# An antibody Fv against a Gluconobacter UPF0033 domain-containing protein

The starting design was an antibody Fv lying across a strand and a helix of its target, a UPF0033 domain-containing protein from Gluconobacter. All structures and binding changes described here were computed, not measured.

Target sequence: MTKNDINVLDVRHLICPMTTVHVRLRLDNMTSGEVINILVKGEEPRRNVASSIRSLGHEILETSGTSEAAEDYCFRVVKA

Starting design: VH: QVQLVQSGAEVKKPGASVKVSCKASGYTFTNDAINWVRQAPGQGLEWMGLIAAKYGLLNYAQKLQGRVTMTTDTSTSTAYMELRSLRSDDTAVYYCARRRVGRTELYWGQGTLVTVSS VL: DIQMTQSPSSLSASVGDRVTITCKASQNIDDQLGWYQQKPGKAPKRLIYSANKLESGVPSRFSGSGSGTEFTLTISNLQPEDFATYYCQQYDIVPYTFGQGTKLEIK

A model of the two together, with the target as the first chain:
């Protein structure tokens, strides 16, 4: 299995602060330079997760919307 | 001193393709995030797309999807942007903007004028 | 797509003046905004990233502020080399969009 195909964290079912807690825990257990796609739902989780990732020093390469109606977002993140 | 040097100006006819290169000197890149930006004469800046090949990232502006291909050659520290099926409204200066992932410094190429005319 | 609206489109000022350029995003982009300077015939140069952080080598007379949807570039004590066109760009959600530009001219 490739890292790109499998390395996804889906937190769309969680409510803050648990979204940022799960994201932080996953990133803490990754190796520097690894890539992960993080799926979030809603504007508030999107902002909170993005802010948490950046404050921890990781890099968001790209943020994309997956559907306007669903308010789903995907962060492509590089572990620092 | 880091320098980005782009390929020279080109004149093309409608329907042709153009491939613009962007070579880094002063460092060897393996983990760059490379944006391509164009500017039609007298107009503002337009983002075309992003490639960060080491990290499997490739994203094109939707209006260019299907006509654009962005690639890199790490052995030469060179990025490429190819635009196909050229139209007169593709006349612009094409810029590469490169940043090493994990760093903040952003470098721009000098620009490449592509003129599309009959 | 996120629209970025700059104002004014152009302004005239004298050396030593203080000028302010504003940029409004059509939706919240947090602090994911850059300010660029472009002189005729030259590539753009980023001055500010993350809304308020100065690029290395950029004079401290440049400053940025704002978050969310409204952002400001301030240039204090204008110098002859500051007369250029200025652009904001959001880089929060692809496609990364630019404002339409503000031309700063010498009076």
């Amino acid at each position: 299995m490739t890292k790109n195909d499998i390395n996804v964290l889906d937190v769309r079912h969680l409510i803050c602060p648990m979204t940022t807690v799960h994201v932080r825990l996953r990133l803490d257990n990754m190796t520097s330079g690894e890539v992960i796609n993080i799926l979030v739902k809603g504007e508030e989780p999107r902002r909170n997760v993005a802010s948490s990732i950046r404050s921890l020093g990781h890099e968001i390469l790209e943020t994309s919307g997956t559907s306007e109606a669903a308010e789903d977002y995907c962060f492509r993140v590089v572990k620092a | 001193q880091v320098q980005l040097v782009q390929s020279g100006a080109e004149v093309k006819k409608p329907g042709a393709s153009v491939k613009v290169s962007c070579k880094a000197s002063g460092y060897t890149f393996t983990n760059d995030a490379i944006n391509w930006v164009r500017q039609a004469p007298g107009q503002g800046l337009e983002w075309m797309g992003l490639i960060a090949a080491k990290y499997g990232l490739l994203n094109y502006a939707q209006k260019l999807q299907g006509r654009v291909t962005m690639t890199t050659d790490t052995s030469t520290s060179t990025a490429y942007m190819e635009l196909r099926s050229l139209r007169s409204d593709d006349t612009a200066v094409y810029y590469c903007a490169r940043r090493r992932v994990g760093r903040t410094e952003l470098y721009w190429g000098q620009g490449t004028l592509v003129t599309v005319s009959s | 797509d996120i629209q970025m609206t700059q104002s004014p489109s152009s302004l005239s000022a004298s050396v030593g003046d203080r000028v302010t350029i504003t940029c409004k995003a059509s939706q919240n982009i947090d602090d994911q905004l850059g300010w660029y300077q472009q002189k005729p015939g030259k590539a753009p140069k980023r001055l500010i990233y993350s809304a308020n952080k100065l690029e290395s080598g950029v004079p401290s007379r440049f400053s940025g502020s704002g978050s969310g949807t409204e952002f400001t570039l301030t240039i204090s004590n204008l110098q002859p080399e500051d007369f250029a066109t200025y652009y904001c760009q959001q880089y929060d959600i692809v496609p990364y969009t630019f404002g339409q530009g503000t031309k700063l001219e010498i009076k």

Numbering is sequential along each chain, and residues without a heavy-chain or light-chain label belong to the target.

The heavy chain covered the hydrophobic patch of V35, L61 and V78, with heavy-chain R99 pairing with nearby E59. Light-chain V94 hydrogen-bonded to strand residue T63, backbone to backbone, while light-chain D92 formed salt bridges with R46 and R54 on the helix.

## Step 1: Heavy-chain Y55W and L57F

Introduced into the starting design, heavy-chain Y55W and L57F produced a loss in predicted binding. The tryptophan gave up contact with V78 and the backbone hydrogen bond to R76, and the phenylalanine lost L61. The pose shifted, and heavy-chain G56 also lost its bond to R76, suggesting that the larger rings fitted poorly.

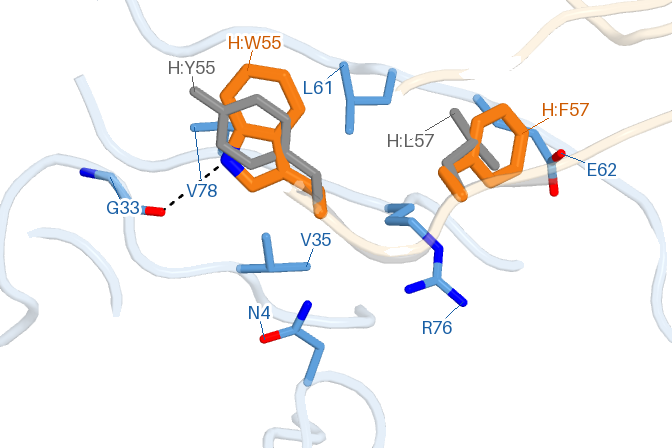
Heavy-chain Y55W and L57F near V35, L61, E62, R76 and V78, with old side chains gray, new ones orange and target residues blue. Throughout, dashed lines are the polar contacts of just the one model drawn; only those that persist from model to model count as bonds in the text.

## Step 2: Heavy-chain G102D, light-chain D30Y

With heavy-chain G102D and light-chain D30Y, predicted affinity fell sharply, and no reliable pose emerged. The glycine's backbone had bonded to E59, which might repel an aspartate. The tyrosine removed a negative charge near R47 and R54.

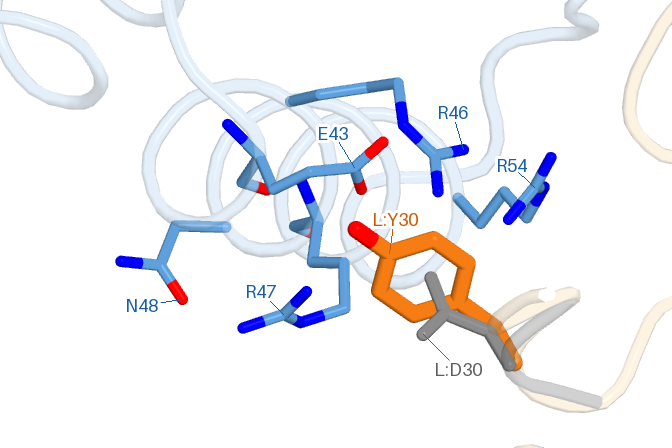
Light-chain D30Y, laid onto the earlier pose, near R46, R47 and R54.

## Step 3: Heavy-chain L57N, N59F and G102D

For heavy-chain L57N, N59F and G102D, the computed consequence for complex formation was a large loss. The variant could not be placed with confidence. It lacked the leucine that had rested against L61, E62 and R76 and the asparagine that had bonded to E62, so the aspartate could not be blamed alone.

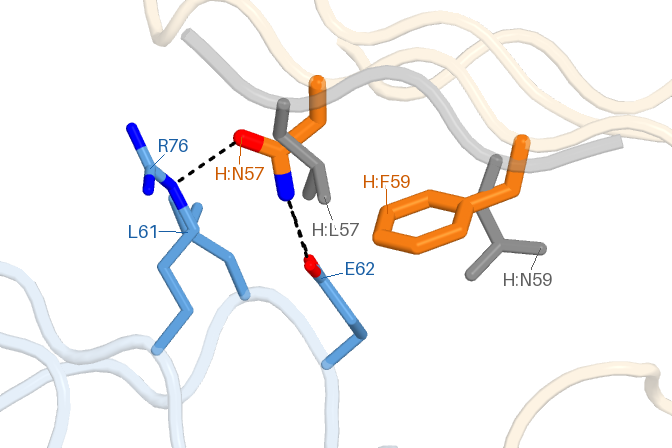
Heavy-chain L57N and N59F with L61, E62 and R76.

## Step 4: Heavy-chain V101H, light-chain Y96L

Introducing heavy-chain V101H and light-chain Y96L produced a large loss in modelled binding and left the pose uncertain. The valine had sat against E59 and L61, where a bulkier, more polar histidine may not fit. The tyrosine had only grazed L61 and E62, but might have supported neighbouring loops.

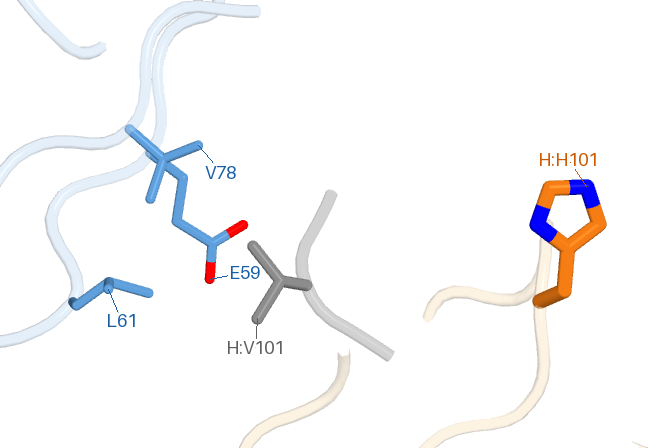
Heavy-chain V101H, superimposed on the earlier pose, near E59, L61 and V78.

## Step 5: Heavy-chain Y55H and R99H

Heavy-chain Y55H and R99H lowered predicted affinity relative to the starting design. The first histidine kept the tyrosine's partners, while the second reduced the salt bridge with E59 to a hydrogen bond. Weaker charge pairing was a plausible cause, though the smaller ring over the hydrophobic patch may have contributed.

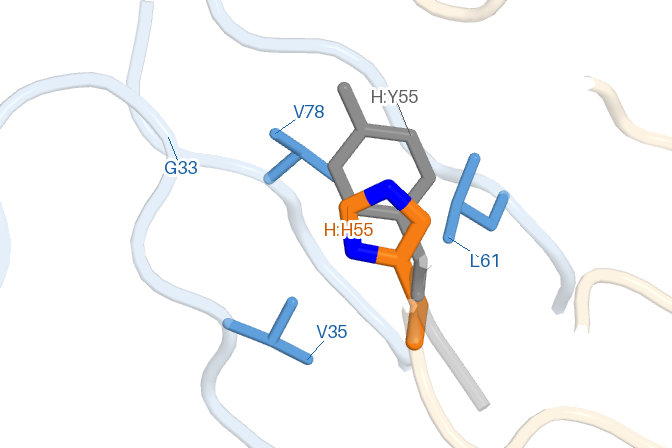
Heavy-chain Y55H beside V35, L61 and V78.

## Step 6: Heavy-chain A33K and G102M

For heavy-chain A33K and G102M, the predicted consequence was a gain in binding. The alanine had made no steady contact, whereas lysine reached the backbone of L61 with a hydrogen bond. Methionine preserved the glycine's backbone bond to E59 and laid its flexible side chain against H58, E59, V78 and A80. Either addition could have helped, and this variant became the current lead.

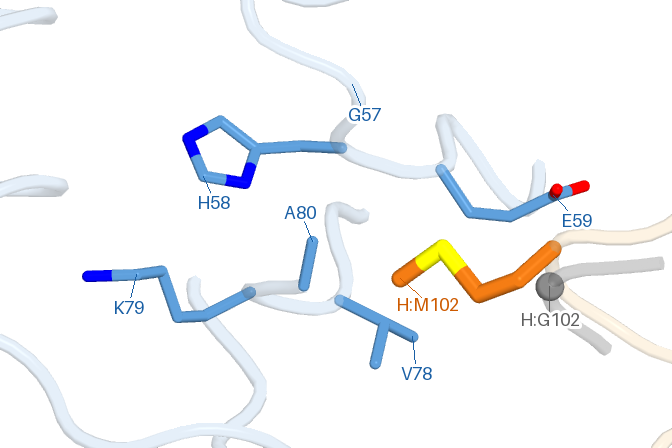
Heavy-chain G102M with H58, E59, V78 and A80.

## Step 7: Heavy-chain Y55L, light-chain Q32D and V94P

Introduced into the current lead, heavy-chain Y55L with light-chain Q32D and V94P greatly weakened predicted binding. No dependable pose was found. The changes removed the aromatic cover of the hydrophobic patch, the glutamine against R54 and, since proline has no amide hydrogen, a backbone donor facing T63.

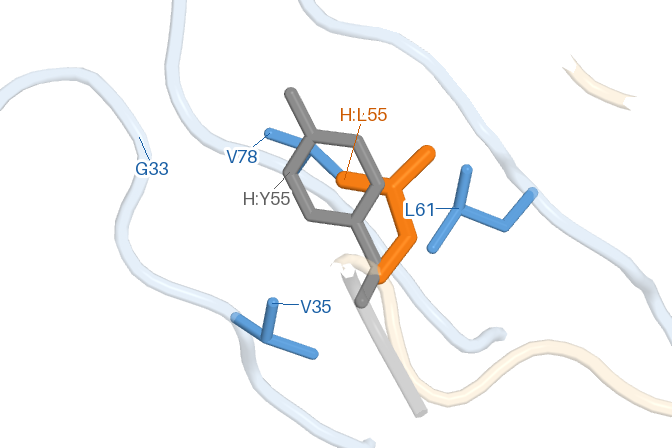
Heavy-chain Y55L, laid onto the earlier pose, near V35, L61 and V78.

## Step 8: Heavy-chain K33L and M102N, light-chain D30L

With heavy-chain K33L and M102N and light-chain D30L, predicted affinity was about unchanged. Heavy-chain L33 touched L61 without the lysine's hydrogen bond, and the asparagine kept only the backbone bond to E59. Light-chain L30 added contact with R46, while light-chain I93 lost it and light-chain D92 lost its bridge to R54. Gains and losses may have cancelled, and the current lead stayed.

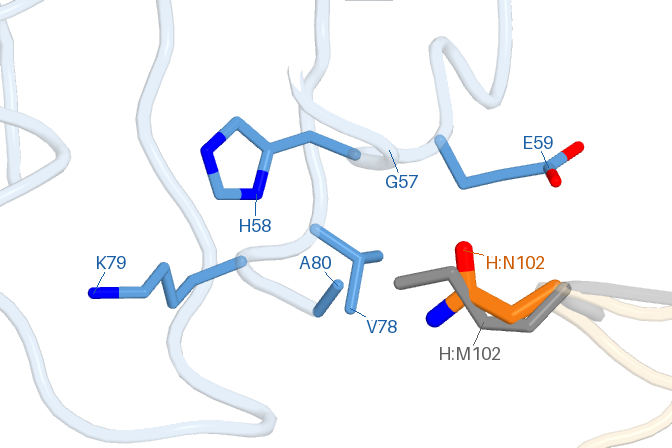
Heavy-chain M102N with H58, E59, V78 and A80.

## Step 9: Heavy-chain K33A, I34V and L58I

The computed consequence of heavy-chain K33A, I34V and L58I was a large loss in binding, with no trustworthy pose. Alanine could not make the lysine's bond to L61, yet the starting design had docked without it. The other positions had little or no target contact, so the contacts did not fully explain the loss.

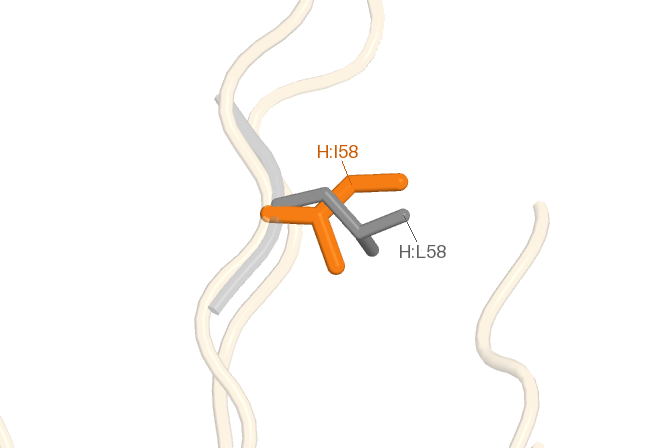
Heavy-chain L58I, laid onto the earlier pose, with no target residue close enough to draw.

## Step 10: Heavy-chain R99K, light-chain V94T

Placed in the current lead, heavy-chain R99K and light-chain V94T produced a gain in predicted binding. Lysine preserved the salt bridge with E59. Threonine, shaped like valine but bearing a hydroxyl, kept the backbone pairing with T63, added a side-chain hydrogen bond to that backbone, and touched E62 instead of S64. Heavy-chain V101 also reached V78. The added bond may have helped, and both substitutions were carried forward.

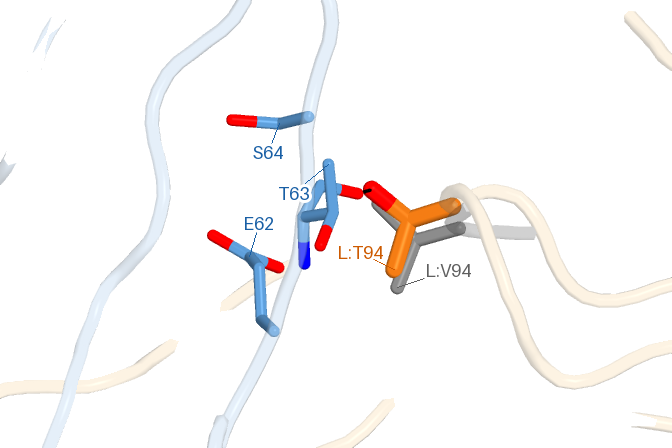
Light-chain V94T beside E62, T63 and S64.

## Step 11: Heavy-chain K99D, light-chain N28I and I93V

With heavy-chain K99D and light-chain N28I and I93V, expected affinity dropped steeply. Aspartate replaced the salt bridge to E59 with a like charge close by, the likeliest cause. Light-chain V93 also lost contact with R46, although light-chain I28 kept the asparagine's contacts and light-chain Q32 gained a bond to R54.

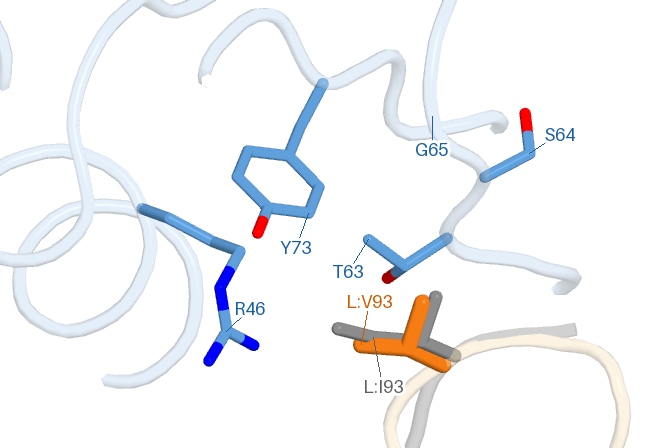
Light-chain I93V with R46, T63 and Y73.

## Step 12: Heavy-chain K99R and M102G, light-chain T94P

For heavy-chain K99R and M102G with light-chain T94P, the modelled consequence was a loss in binding. Arginine still paired with E59, but glycine surrendered the methionine's packing and proline lost the hydrogen bonds to T63. Other packing contacts also lapsed, and new links from heavy-chain K33 to E59 and light-chain Q32 to R54 apparently did not compensate.

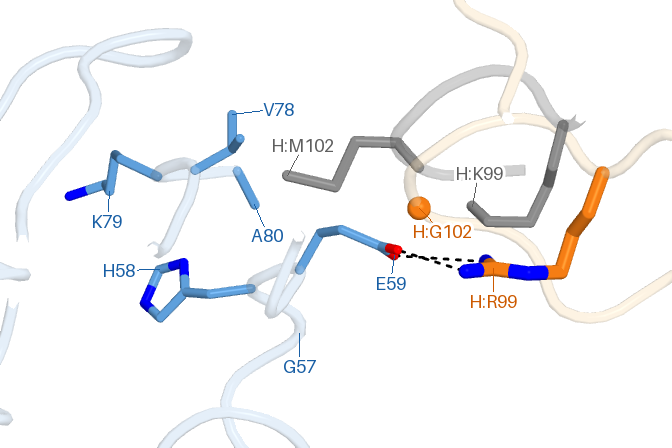
Heavy-chain M102G and K99R near H58, E59, V78 and A80.

## Step 13: Heavy-chain T104E, light-chain N28Q and D92E

Introducing heavy-chain T104E with light-chain N28Q and D92E improved predicted binding. Light-chain E92 kept the bridges to R46 and R54 and recovered a backbone bond to T63, present at the start but since lost. Its extra length may have made these easier to satisfy together. Light-chain Q28 kept the asparagine's contacts with R46 and R47, heavy-chain E104 made no steady contact, and heavy-chain M102 lost H58 and V78. All three substitutions entered the current lead, their separate contributions unresolved.

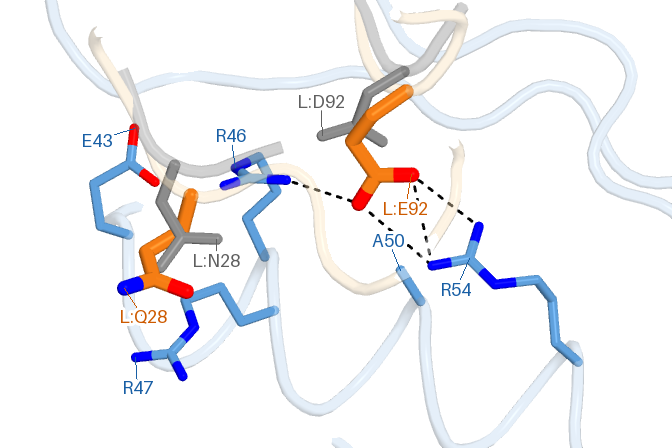
Light-chain D92E and N28Q with R46, R47 and R54.

## Step 14: Light-chain Q32L and Y96L

Relative to the current lead, light-chain Q32L and Y96L greatly lowered predicted affinity. Light-chain L32 still lay against R54, but light-chain D30 lost a salt bridge to that arginine, and light-chain L96 lost the tyrosine's faint contacts. R54 may prefer polar surroundings, but since contacts were also gained elsewhere, the size of the loss remained unexplained.

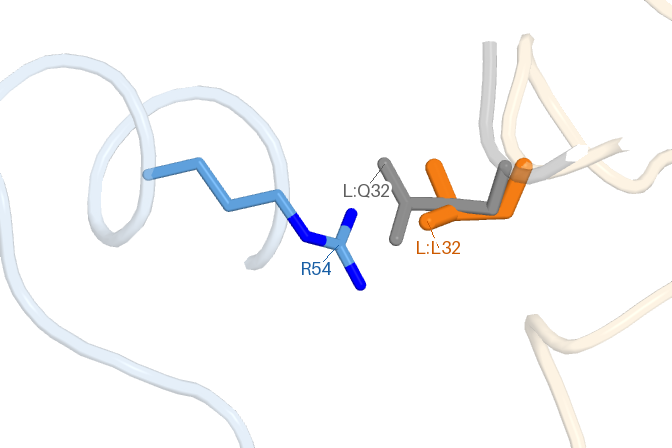
Light-chain Q32L beside R54.

## Step 15: Light-chain Q32Y and T94N

The predicted consequence of light-chain Q32Y and T94N for complex formation was a large loss. Tyrosine added a hydrogen bond to R54, while asparagine traded the threonine's side-chain bond to T63 for one to E62. Packing against E62 diminished, and light-chain I93 lost Y73. Close fit may have mattered more than the new bonds.

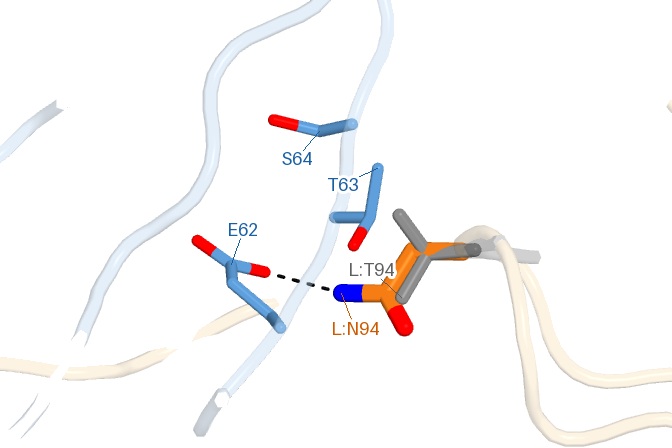
Light-chain T94N with E62, T63 and S64.

## Step 16: Heavy-chain M102L, light-chain E92D and T94R

Introduced together, heavy-chain M102L and light-chain E92D and T94R produced a large loss in computed binding. Leucine regained H58 and V78, and arginine formed a salt bridge with E62. However, both light-chain positions lost their hydrogen bonds to T63, suggesting that an extra charge pair could not replace attachment to the strand at that point.

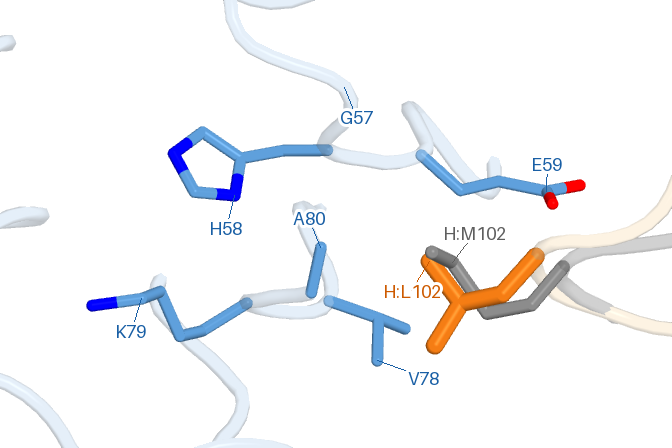
Heavy-chain M102L with H58, E59, V78 and A80.

## Step 17: Heavy-chain Y55E and G56S, light-chain T94P

With heavy-chain Y55E and G56S and light-chain T94P, predicted affinity was far lower. Glutamate kept the tyrosine's contacts but placed a charge on the hydrophobic patch, probably at a desolvation cost. Serine lost the glycine's backbone bond to R76, and neither the proline nor light-chain E92 bonded to T63.

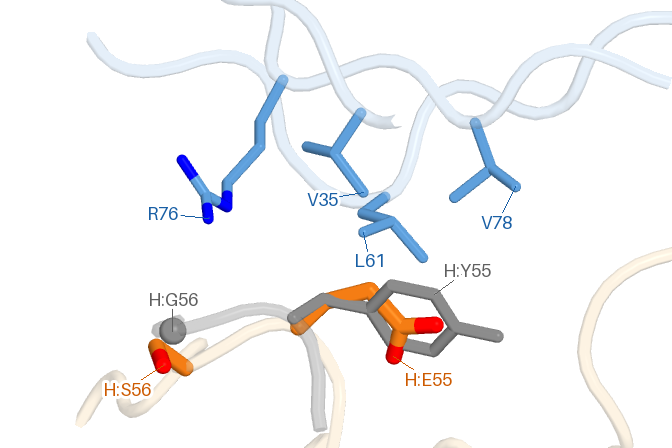
Heavy-chain Y55E and G56S near V35, L61, R76 and V78.

## The final design

The best design came from step 13, and its predicted binding was far better than that of the start, with a confidently modelled interface. It carried heavy-chain A33K, R99K, G102M and T104E, and light-chain N28Q, D92E and V94T.

Final design: VH: QVQLVQSGAEVKKPGASVKVSCKASGYTFTNDKINWVRQAPGQGLEWMGLIAAKYGLLNYAQKLQGRVTMTTDTSTSTAYMELRSLRSDDTAVYYCARKRVMREELYWGQGTLVTVSS VL: DIQMTQSPSSLSASVGDRVTITCKASQQIDDQLGWYQQKPGKAPKRLIYSANKLESGVPSRFSGSGSGTEFTLTISNLQPEDFATYYCQQYEITPYTFGQGTKLEIK

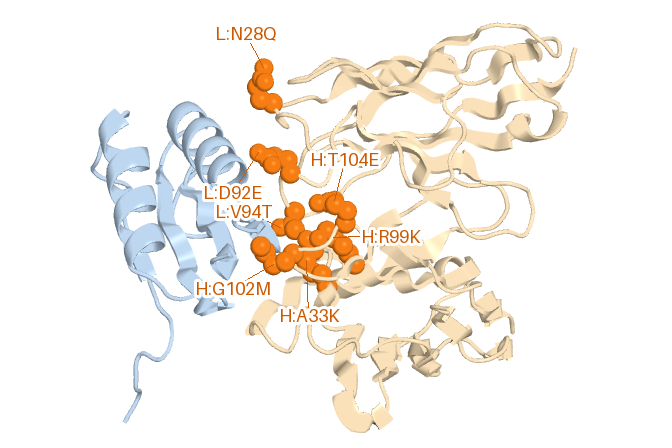
The whole final complex, with the target pale blue, the binder pale orange and side chains that differ from the start as orange spheres.

## What this target wants from a binder

Because substitutions always came in groups, preferences at single positions remained inferences. Along the target strand, the predictions favored hydrogen bonds to the backbone, from light-chain T94 to T63 and from heavy-chain K33 to L61. They also favored a positive charge at heavy-chain 99 opposite E59, and methionine packing at heavy-chain 102. Heavy-chain 33 and 102 had some latitude, accepting leucine and asparagine in one combination.

Around the hydrophobic patch, the favored designs retained heavy-chain Y55, L57 and V101, with heavy-chain G56 bonding to R76. At the helix, they met the arginines with acidic light-chain E92 and D30, kept polar light-chain Q32 beside R54, and set light-chain I93 against R46, T63 and Y73.

The predictions disfavored variants with aspartate near E59, charge or extra bulk on the hydrophobic patch, leucine at light-chain 96, or proline, asparagine or arginine at light-chain 94. Above all, they favored adding contacts while preserving the hydrogen bonds to T63 and the charge pair with E59.